# Nanobody substitutions against an NTF2 family protein

The starting design is a nanobody (VHH) modelled against a nuclear transport factor 2 (NTF2) family protein from Actinomycetota. Numbering is sequential along each chain and follows no antibody scheme.

Target: MNPRRLTYTSALERWDRDGIVDALSEDVVIHVAVHDGAMPGKDIARFLFGVLAEELGPMHVTDEIMEDHKAVVLFETSIGEHTAQGLNVMTLDPAGAITELTVFFRPLESLQRIADVIGARMAARFGPAPP

Starting design: DVQLVESGGGLVQPGGSLRLSCAASESISNIRVIAWYRQGPGEQRELVAVIDNKGNTLYADSVKGRFTISRDNAKNMVYLLMSNLRPEDTAVYYCNRSSSGPWGQGTQVTVSS

Backbone model:
């Protein structure tokens, strides 16, 4: 088996939070699947991936597609008894660090469960911006 | 390397307001993420608020609804507007583009009853 091209992908499959965060640029922005706000910065990313590692089941990467400064990782996981398929779309800087990461999940039932569980923990730690 | 210098701290009464400023030595339009952190007496430094170059913001739970981060790229400034200040907001406040440092001198905010 060939090693994966991105260190992010290898770390994700192991739920290695430190490895995941190390693959991100200092100015990373994450667009989560469950609301339309963006999450800027590594500090927020570190917390998010910690919550994900605690709440989601084993990660199984099914595909990785790379072209120039873009990468897409497809994976399977679960939340409680709900299986989920997920997708990360990433933009890379010239050093290969991830500067933008967009998260998608399916099916709707699993996405809703992720929104309920993960969203509650994120909102408790980080509130919405004032209007 | 962009230098970030904090200012605007001071002594305020509970319920008062302050606006902290973070002045950059060069254009911040190329700096995607800037954040405010604080460190109270005997405490670890904590993230307070973050803003990106598109205006997306997030706040620590302890300050949500009371603090507002903003940026003015034309003036190379990032601000933290603090309202309804509480004694537990007493800390040295730092702005930084990196979560790991290096850190500036910071600006002291003291909320005294």
């Amino acid at each position: 088996m060939n090693p994966r091209r991105l260190t992010y992908t290898s770390a994700l499959e192991r739920w290695d939070r430190d490895g995941i965060v190390d693959a991100l640029s200092e100015d990373v922005v994450i667009h989560v699947a469950v609301h339309d706000g963006a999450m800027p910065g590594k500090d927020i990313a570190r917390f998010l991936f910690g919550v994900l590692a605690e709440e989601l089941g084993p990660m199984h990467v099914t595909d990785e597609i790379m072209e120039d400064h873009k990468a897409v990782v497809l994976f399977e996981t679960s939340i409680g008894e709900h299986t989920a398929q997920g997708l990360n779309v990433m933009t890379l800087d010239p050093a290969g660090a991830i500067t933008e990461l967009t998260v998608f999940f399916r099916p709707l039932e699993s996405l809703q469960r992720i929104a309920d569980v993960i969203g509650a923990r994120m909102a408790a730690r980080f509130g919405p911006a004032p209007p | 390397d962009v230098q970030l210098v904090e200012s605007g701290g001071g002594l305020v009464q509970p319920g008062g307001s302050l606006r902290l400023s973070c002045a950059a030595s060069e254009s911040i339009s190329n700096i995607r993420v800037i954040a405010w952190y604080r460190q109270g007496p005997g405490e670890q430094r904590e993230l307070v608020a973050v803003i990106d170059n598109k205006g997306n913001t997030l706040y620590a739970d302890s300050v949500k609804g009371r603090f507002t981060i903003s940026r003015d790229n034309a003036k190379n400034m990032v601000y933290l507007l603090m309202s309804n200040l509480r004694p537990e907001d007493t800390a040295v406040y730092y702005c930084n583009r990196s979560s790991s440092g290096p850190w500036g001198q910071g600006t002291q905010v003291t909320v005294s009853s």

In CDR1, Arg32 hydrogen-bonds to target Thr99 and rests against target Asp27, while Val33 meets target Asp27, Pro40 and Gly41. In CDR2, Val50 and Asp52 cover target Pro40, Asn56 meets target Ala38, and Leu58 joins framework Leu47 on the target's helical Ile44. Framework Tyr37, Asp61 and Lys64 reach target Asp43, Arg125 and Gly127, respectively. In CDR3, Ser98 hydrogen-bonds to target Glu26.

All structures and effects come from comparing computed models, and none is measured. Each trial alters the nanobody and is compared with the template, the best design so far.

Trial 1. When Arg32 is changed to Ala, predicted affinity falls sharply, and the model finds no reliable pose. Alanine can neither reach target Thr99 for hydrogen bonding nor offer a positive charge beside target Asp27, which suggests that the arginine anchors CDR1.

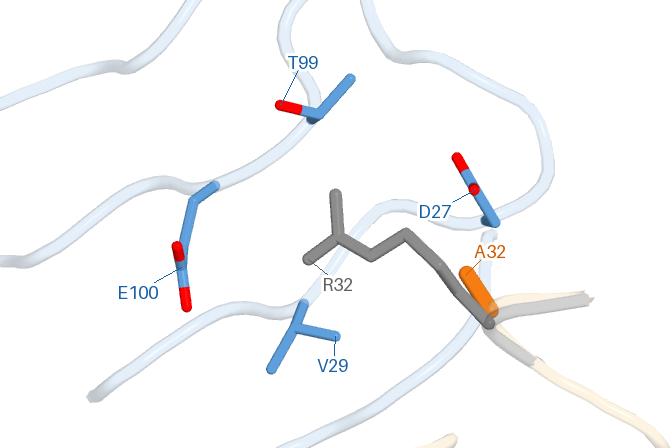
Arg32 to Ala, overlaid on the template pose near target Asp27, Val29, Thr99 and Glu100, with the old side chain gray, the new one orange and target residues blue. Only one of the repeated predictions is pictured each time, with dashes for its possible hydrogen bonds; a bond that most other predictions lack is treated as absent in the text.

Trial 2. The variant with Asn30 to Gly and Asp52 to Leu is predicted to associate far less readily than the template. Its placement is uncertain. Asn30 has no stable target contact, whereas Asp52 lies against target Pro40. A looser CDR1 backbone or the loss of a polar group at 52 could be responsible.

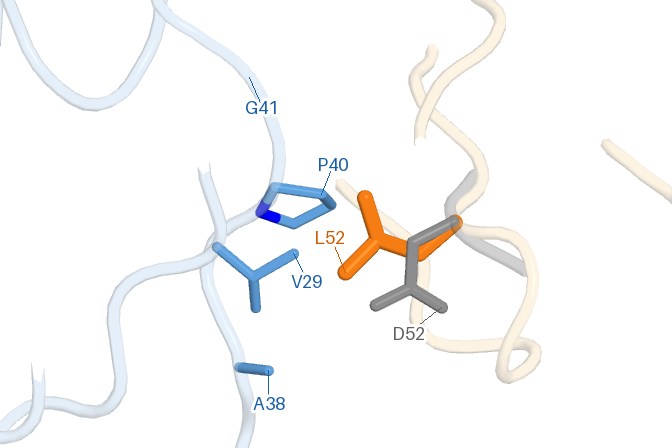
Asp52 to Leu, overlaid on the template pose near target Val29, Ala38, Pro40 and Gly41.

Trial 3. Following Ile34 to Leu, predicted binding is essentially unaltered. Neither isomer makes a lasting contact with the target, and the template keeps Ile34.

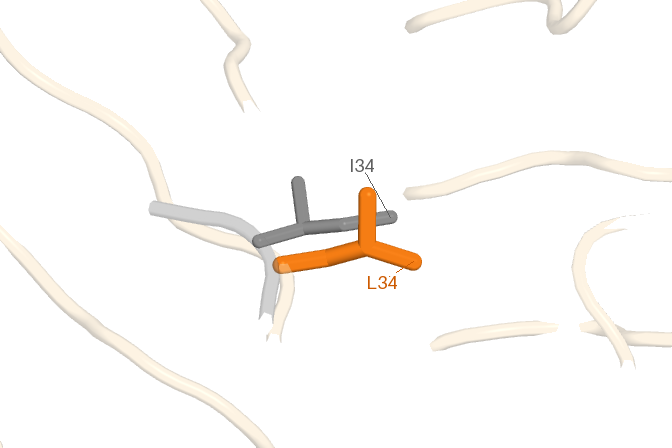
Ile34 to Leu, with no target residue near enough to draw.

Trial 4. For binding the target, Asp52 to Glu is predicted to be beneficial. The extra methylene preserves the charge and plausibly supplies reach, since Glu52 touches target Val29 as well as Pro40. Arg32 also gains contact with target Val29, Leu47 with target Phe126, and Leu58 with target Gly127. Glu52 enters the template.

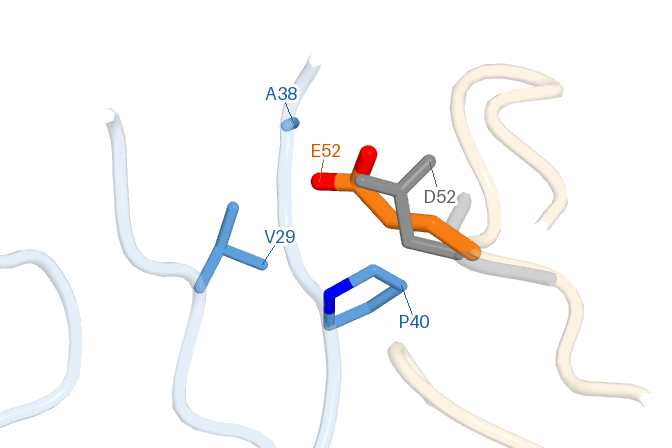
Asp52 to Glu beside target Val29, Ala38 and Pro40.

Trial 5. The variant with Val50 to Met, Thr57 to Ile and Arg97 to Lys appears, in the model, to bind much more weakly. No dependable pose emerges. In the template, Val50 sits on target Pro40, Thr57 grazes target Gly127 to Ala129, and Arg97 grazes target Glu26. Methionine may crowd the proline, but the three effects cannot be separated.

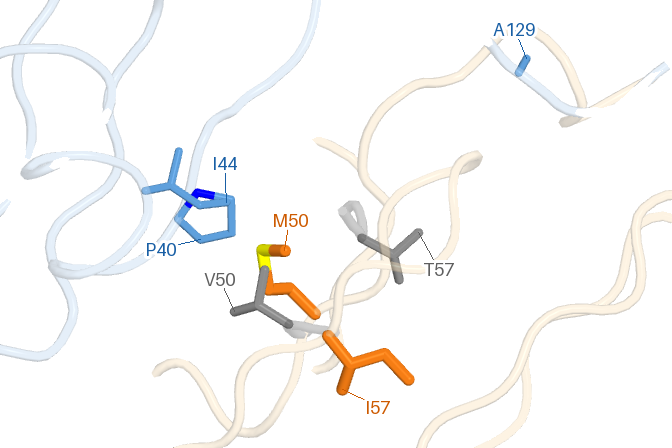
Val50 to Met and Thr57 to Ile near target Pro40, Ile44 and Ala129.

Trial 6. With Leu58 to Ile, Ser99 to Asp and Ser100 to Trp, predicted affinity drops steeply and the pose is unresolved. Leu58 lies among target Met39, Pro40, Ile44, Gly127 and Pro128, where branching nearer the backbone may fit poorly. The CDR3 substitutions add negative charge and bulk near target Glu26, to which Ser99 makes a backbone hydrogen bond.

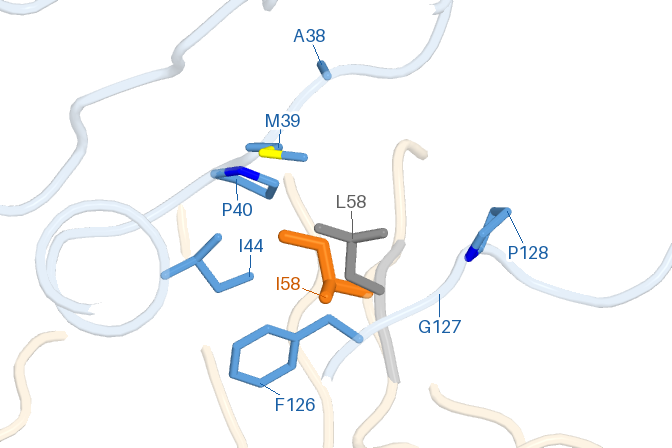
Leu58 to Ile, overlaid on the template pose among target Ala38 to Pro40, Ile44 and Phe126 to Pro128.

Trial 7. Introducing Asn56 to Glu, Leu58 to Met and Gly101 to Leu greatly lowers predicted affinity, leaving no trustworthy pose. The first places a charge by target Ala38, and the second reshapes a central nonpolar contact. Gly101 makes no consistent contact, though CDR3 may need its flexibility. This trial alone cannot identify the cause.

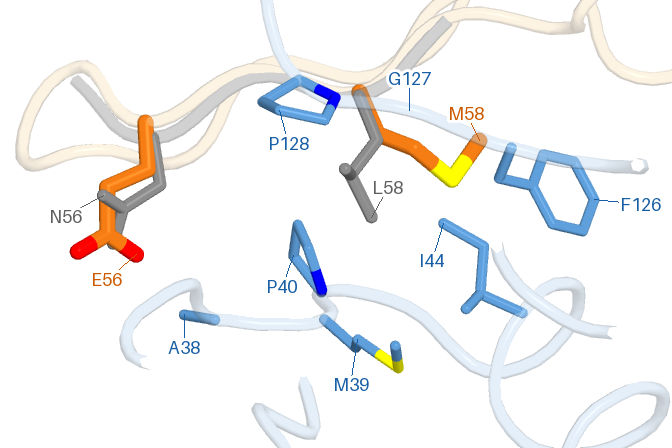
Leu58 to Met and Asn56 to Glu, overlaid on the template pose near target Ala38 to Pro40, Ile44 and Phe126 to Pro128.

Trial 8. The variant with Ser98 to Asn and Ser99 to Thr is expected to associate much less readily, and the model cannot place it with confidence. Both serines hydrogen-bond to target Glu26, Ser99 through its backbone. The replacements remain polar, so their added size is a plausible problem.

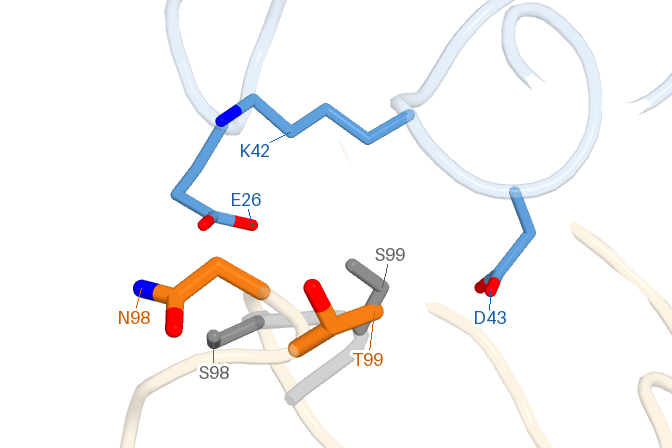
Ser98 to Asn and Ser99 to Thr, overlaid on the template pose near target Glu26, Lys42 and Asp43.

Trial 9. After Val33 to Ile, Glu52 to Thr and Tyr59 to Trp, modelled binding is greatly reduced, with no settled pose. Val33 and Glu52 both contact target Pro40, and threonine probably lacks the reach to target Val29. Tyr59 forms a main-chain hydrogen bond with target Gly127 and lies along Pro128 and Ala129, where a larger ring might not fit. Any of the three could contribute.

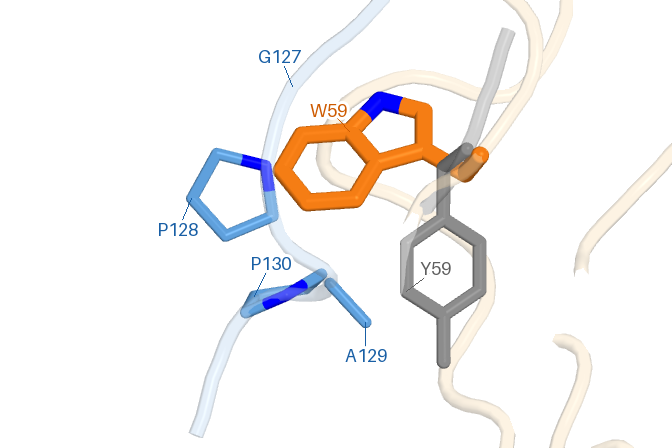
Tyr59 to Trp beside target Gly127 to Pro130.

Trial 10. As far as predicted binding goes, Ser100 to Asp is detrimental. The serine only brushes target Glu26, whereas the aspartate brings a like charge close to it, so repulsion is the likely cause.

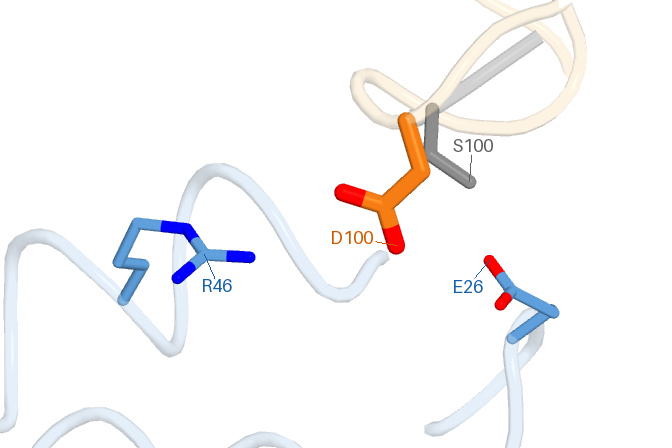
Ser100 to Asp near target Glu26 and Arg46.

Trial 11. The variant with Thr57 to Ala and Leu58 to Met seems, by prediction, to bind more strongly than the template. Ala57 stays at the interface's edge. Met58 gives up target Met39 and Pro40, keeps Ile44, Gly127 and Pro128, and adds Phe126, while Leu47 gains target Asp43. Flexible methionine may suit this nonpolar patch, though the gain belongs to the pair, and Met58 alone probably does not explain trial 7. Both substitutions are carried forward.

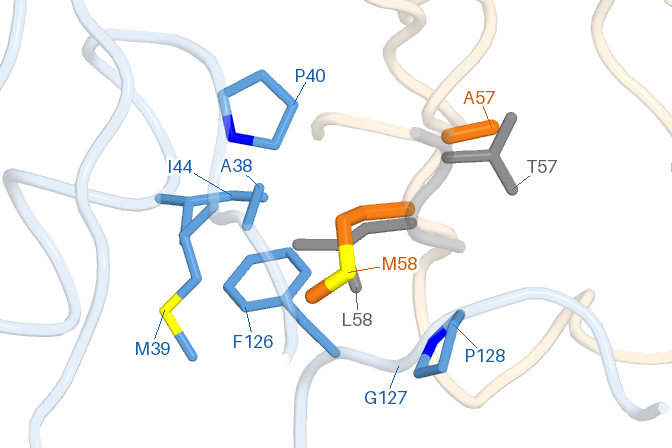
Leu58 to Met and Thr57 to Ala near target Ala38 to Pro40, Ile44 and Phe126 to Pro128.

Trial 12. For the Ser100 to Ile variant, predicted affinity falls far below the template's, and no credible pose remains. The serine's slight contact with target Glu26 hardly explains so large an effect. A branched hydrophobic side chain may suit these charged surroundings poorly or distort CDR3.

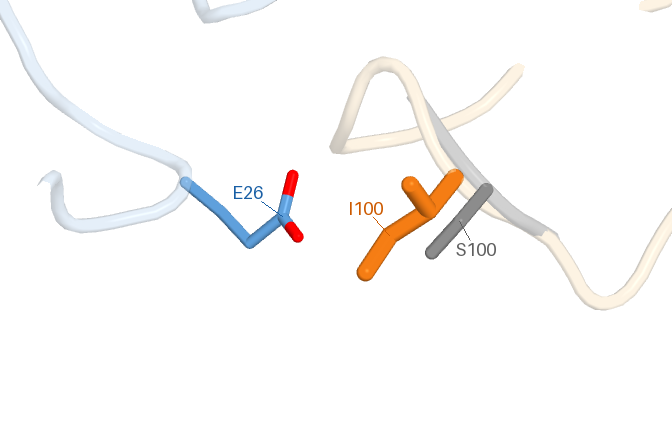
Ser100 to Ile, overlaid on the template pose near target Glu26.

Trial 13. When Ile34 to Leu, Asn53 to Asp and Ser100 to Asp are introduced together, predicted affinity rises. Positions 34 and 53 have no regular target contact before or after, but Asp100 now forms a salt bridge with target Lys42. Arg97 gains a salt bridge with target Asp27, Val33 meets target Gly41, and Val50 meets target Ile44, while Leu47 loses target Asp43. The contrast with trial 10 suggests that Asp100 depends on context, with the other substitutions or the newer template letting it find the lysine. All three enter the template.

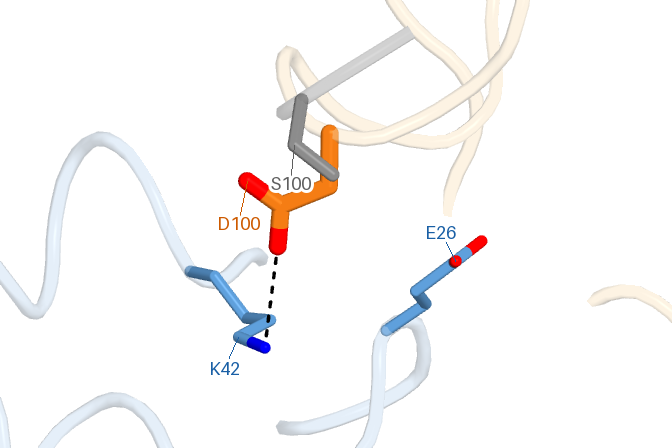
Ser100 to Asp near target Glu26 and Lys42.

Trial 14. The variant with Tyr59 to Thr, Ser98 to Arg and Ser99 to Tyr is predicted to associate far less readily and has no well-defined pose. Threonine removes the ring that lies along target Pro128 and Ala129. Large residues also replace Ser98, against target Glu26, and Ser99, now hydrogen-bonded to target Asp43. Crowding may outweigh any attraction between arginine and these acids.

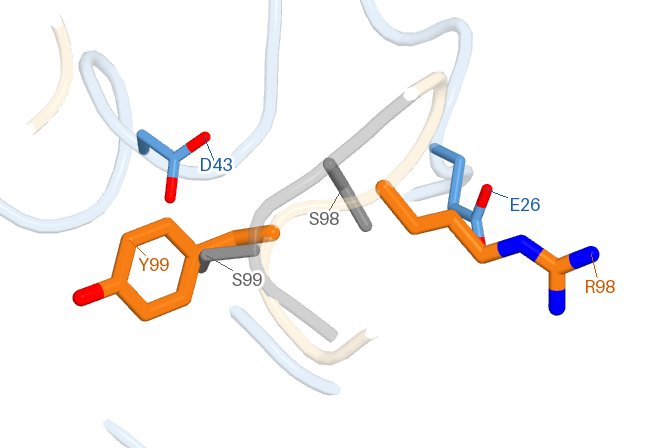
Ser99 to Tyr and Ser98 to Arg, overlaid on the template pose near target Glu26 and Asp43.

Trial 15. Following Glu52 to Phe and Ser98 to Asp, computed binding is severely reduced and the binder's position is uncertain. A rigid ring replaces the flexible glutamate on target Pro40, and a carboxylate arrives beside target Glu26. Steric strain, repulsion or both could account for the loss.

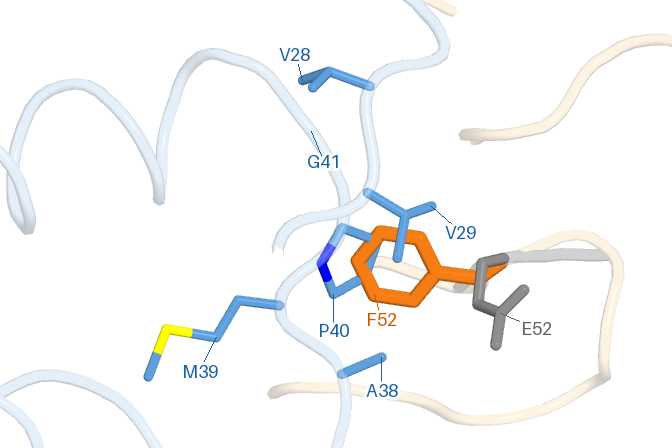
Glu52 to Phe, overlaid on the template pose near target Val28, Val29 and Ala38 to Gly41.

Trial 16. Combining Asn56 to Pro, Arg97 to Val and Asp100 to Glu is predicted to be highly detrimental, with no reliable pose. Valine cannot make the salt bridges from Arg97 to target Glu26 and Asp27. The longer acid at 100 may misalign with target Lys42, and proline may constrain CDR2 where Asn56 skims target Ala38 and Pro40.

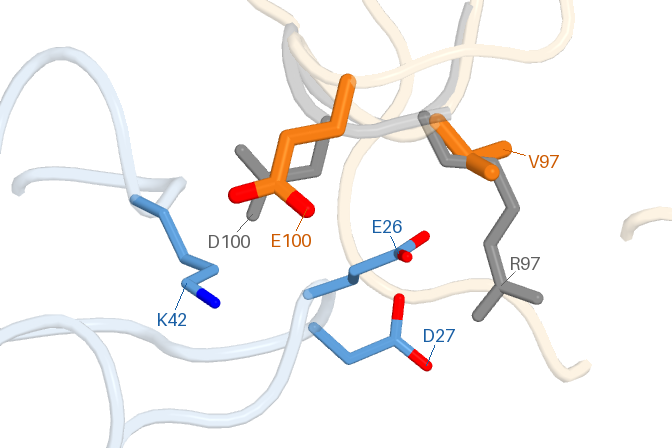
Asp100 to Glu and Arg97 to Val, overlaid on the template pose near target Glu26, Asp27 and Lys42.

Trial 17. The variant with Ile31 to Phe, Tyr59 to His and Ser99 to Leu appears to bind less strongly in the model. Position 31 still only grazes target Asp27, and Leu99 lies against target Asp43 with a backbone hydrogen bond. His59 loses the tyrosine's main-chain bond to target Gly127 and its packing on Pro128 and Ala129. Leu47, Met58 and Asp61 lose nearby contacts, and Asp100 approaches the like charge of target Glu26. New contacts from Met58 to target Met39 and Arg97 to target Glu26 apparently do not compensate.

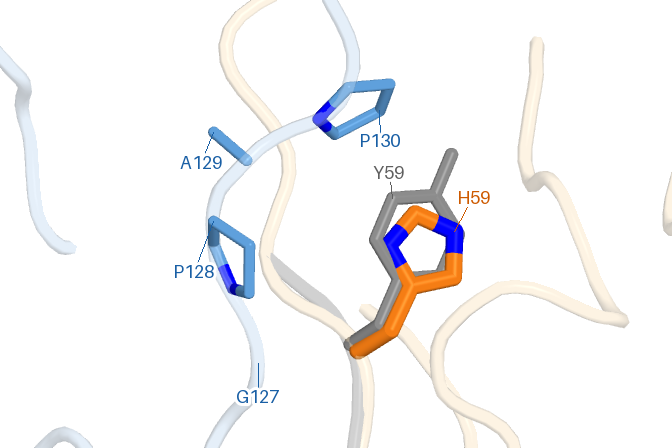
Tyr59 to His beside target Gly127 to Pro130.

Trial 18. For the Ser98 to Gly variant, predicted affinity falls. Glycine keeps little of the serine's contact with target Glu26, and Asp100 loses its salt bridge to target Lys42 and sits near Glu26. Leu47 regains target Asp43, but Val50 loses target Ile44. Ser98 may therefore help hold CDR3 in shape.

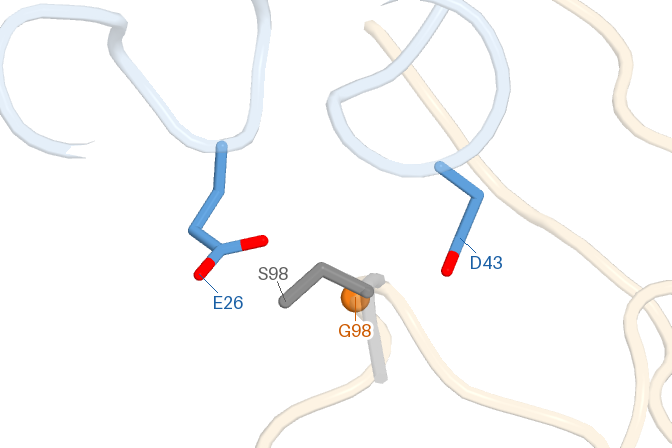
Ser98 to Gly near target Glu26 and Asp43.

The best design is the template from trial 13, which carries Leu34, Glu52, Asp53, Ala57, Met58 and Asp100. It is predicted to bind far better than the starting design, with a confidently modelled interface.

Final design: DVQLVESGGGLVQPGGSLRLSCAASESISNIRVLAWYRQGPGEQRELVAVIEDKGNAMYADSVKGRFTISRDNAKNMVYLLMSNLRPEDTAVYYCNRSSDGPWGQGTQVTVSS

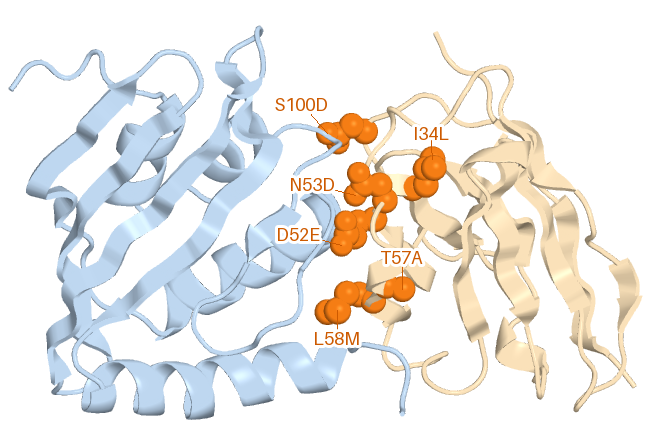
The final complex, with the target pale blue, the binder pale orange and side chains that differ from the start as orange spheres.

The predictions favor a nonpolar core with charged partners around it. Binder Val33, Leu47, Val50 and Met58 cover the patch formed by target Pro40, Ile44 and Phe126, and glutamate outperforms aspartate at binder position 52 beside the proline. Binder Tyr59 and Asp61 make main-chain hydrogen bonds to target Gly127 and Arg125, with the tyrosine lying along the target's terminal loop.

The target's acids are best met by positive or small polar groups. Binder Arg32 engages target Asp27, Thr99 and Glu100, Arg97 bridges target Glu26 and Asp27, and Tyr37 and Ser99 hydrogen-bond to target Asp43. Serine is preferred at binder position 98, and Asp100 appears useful where it pairs with target Lys42.

The predictions disfavor truncating binder Arg32 or Ser98, placing a bulky hydrophobe at binder position 100, and leaving an unpaired acid beside target Glu26. Replacing binder Arg97 or Tyr59, or enlarging Ser98 and Ser99, also looks risky, although that evidence comes only from combined substitutions.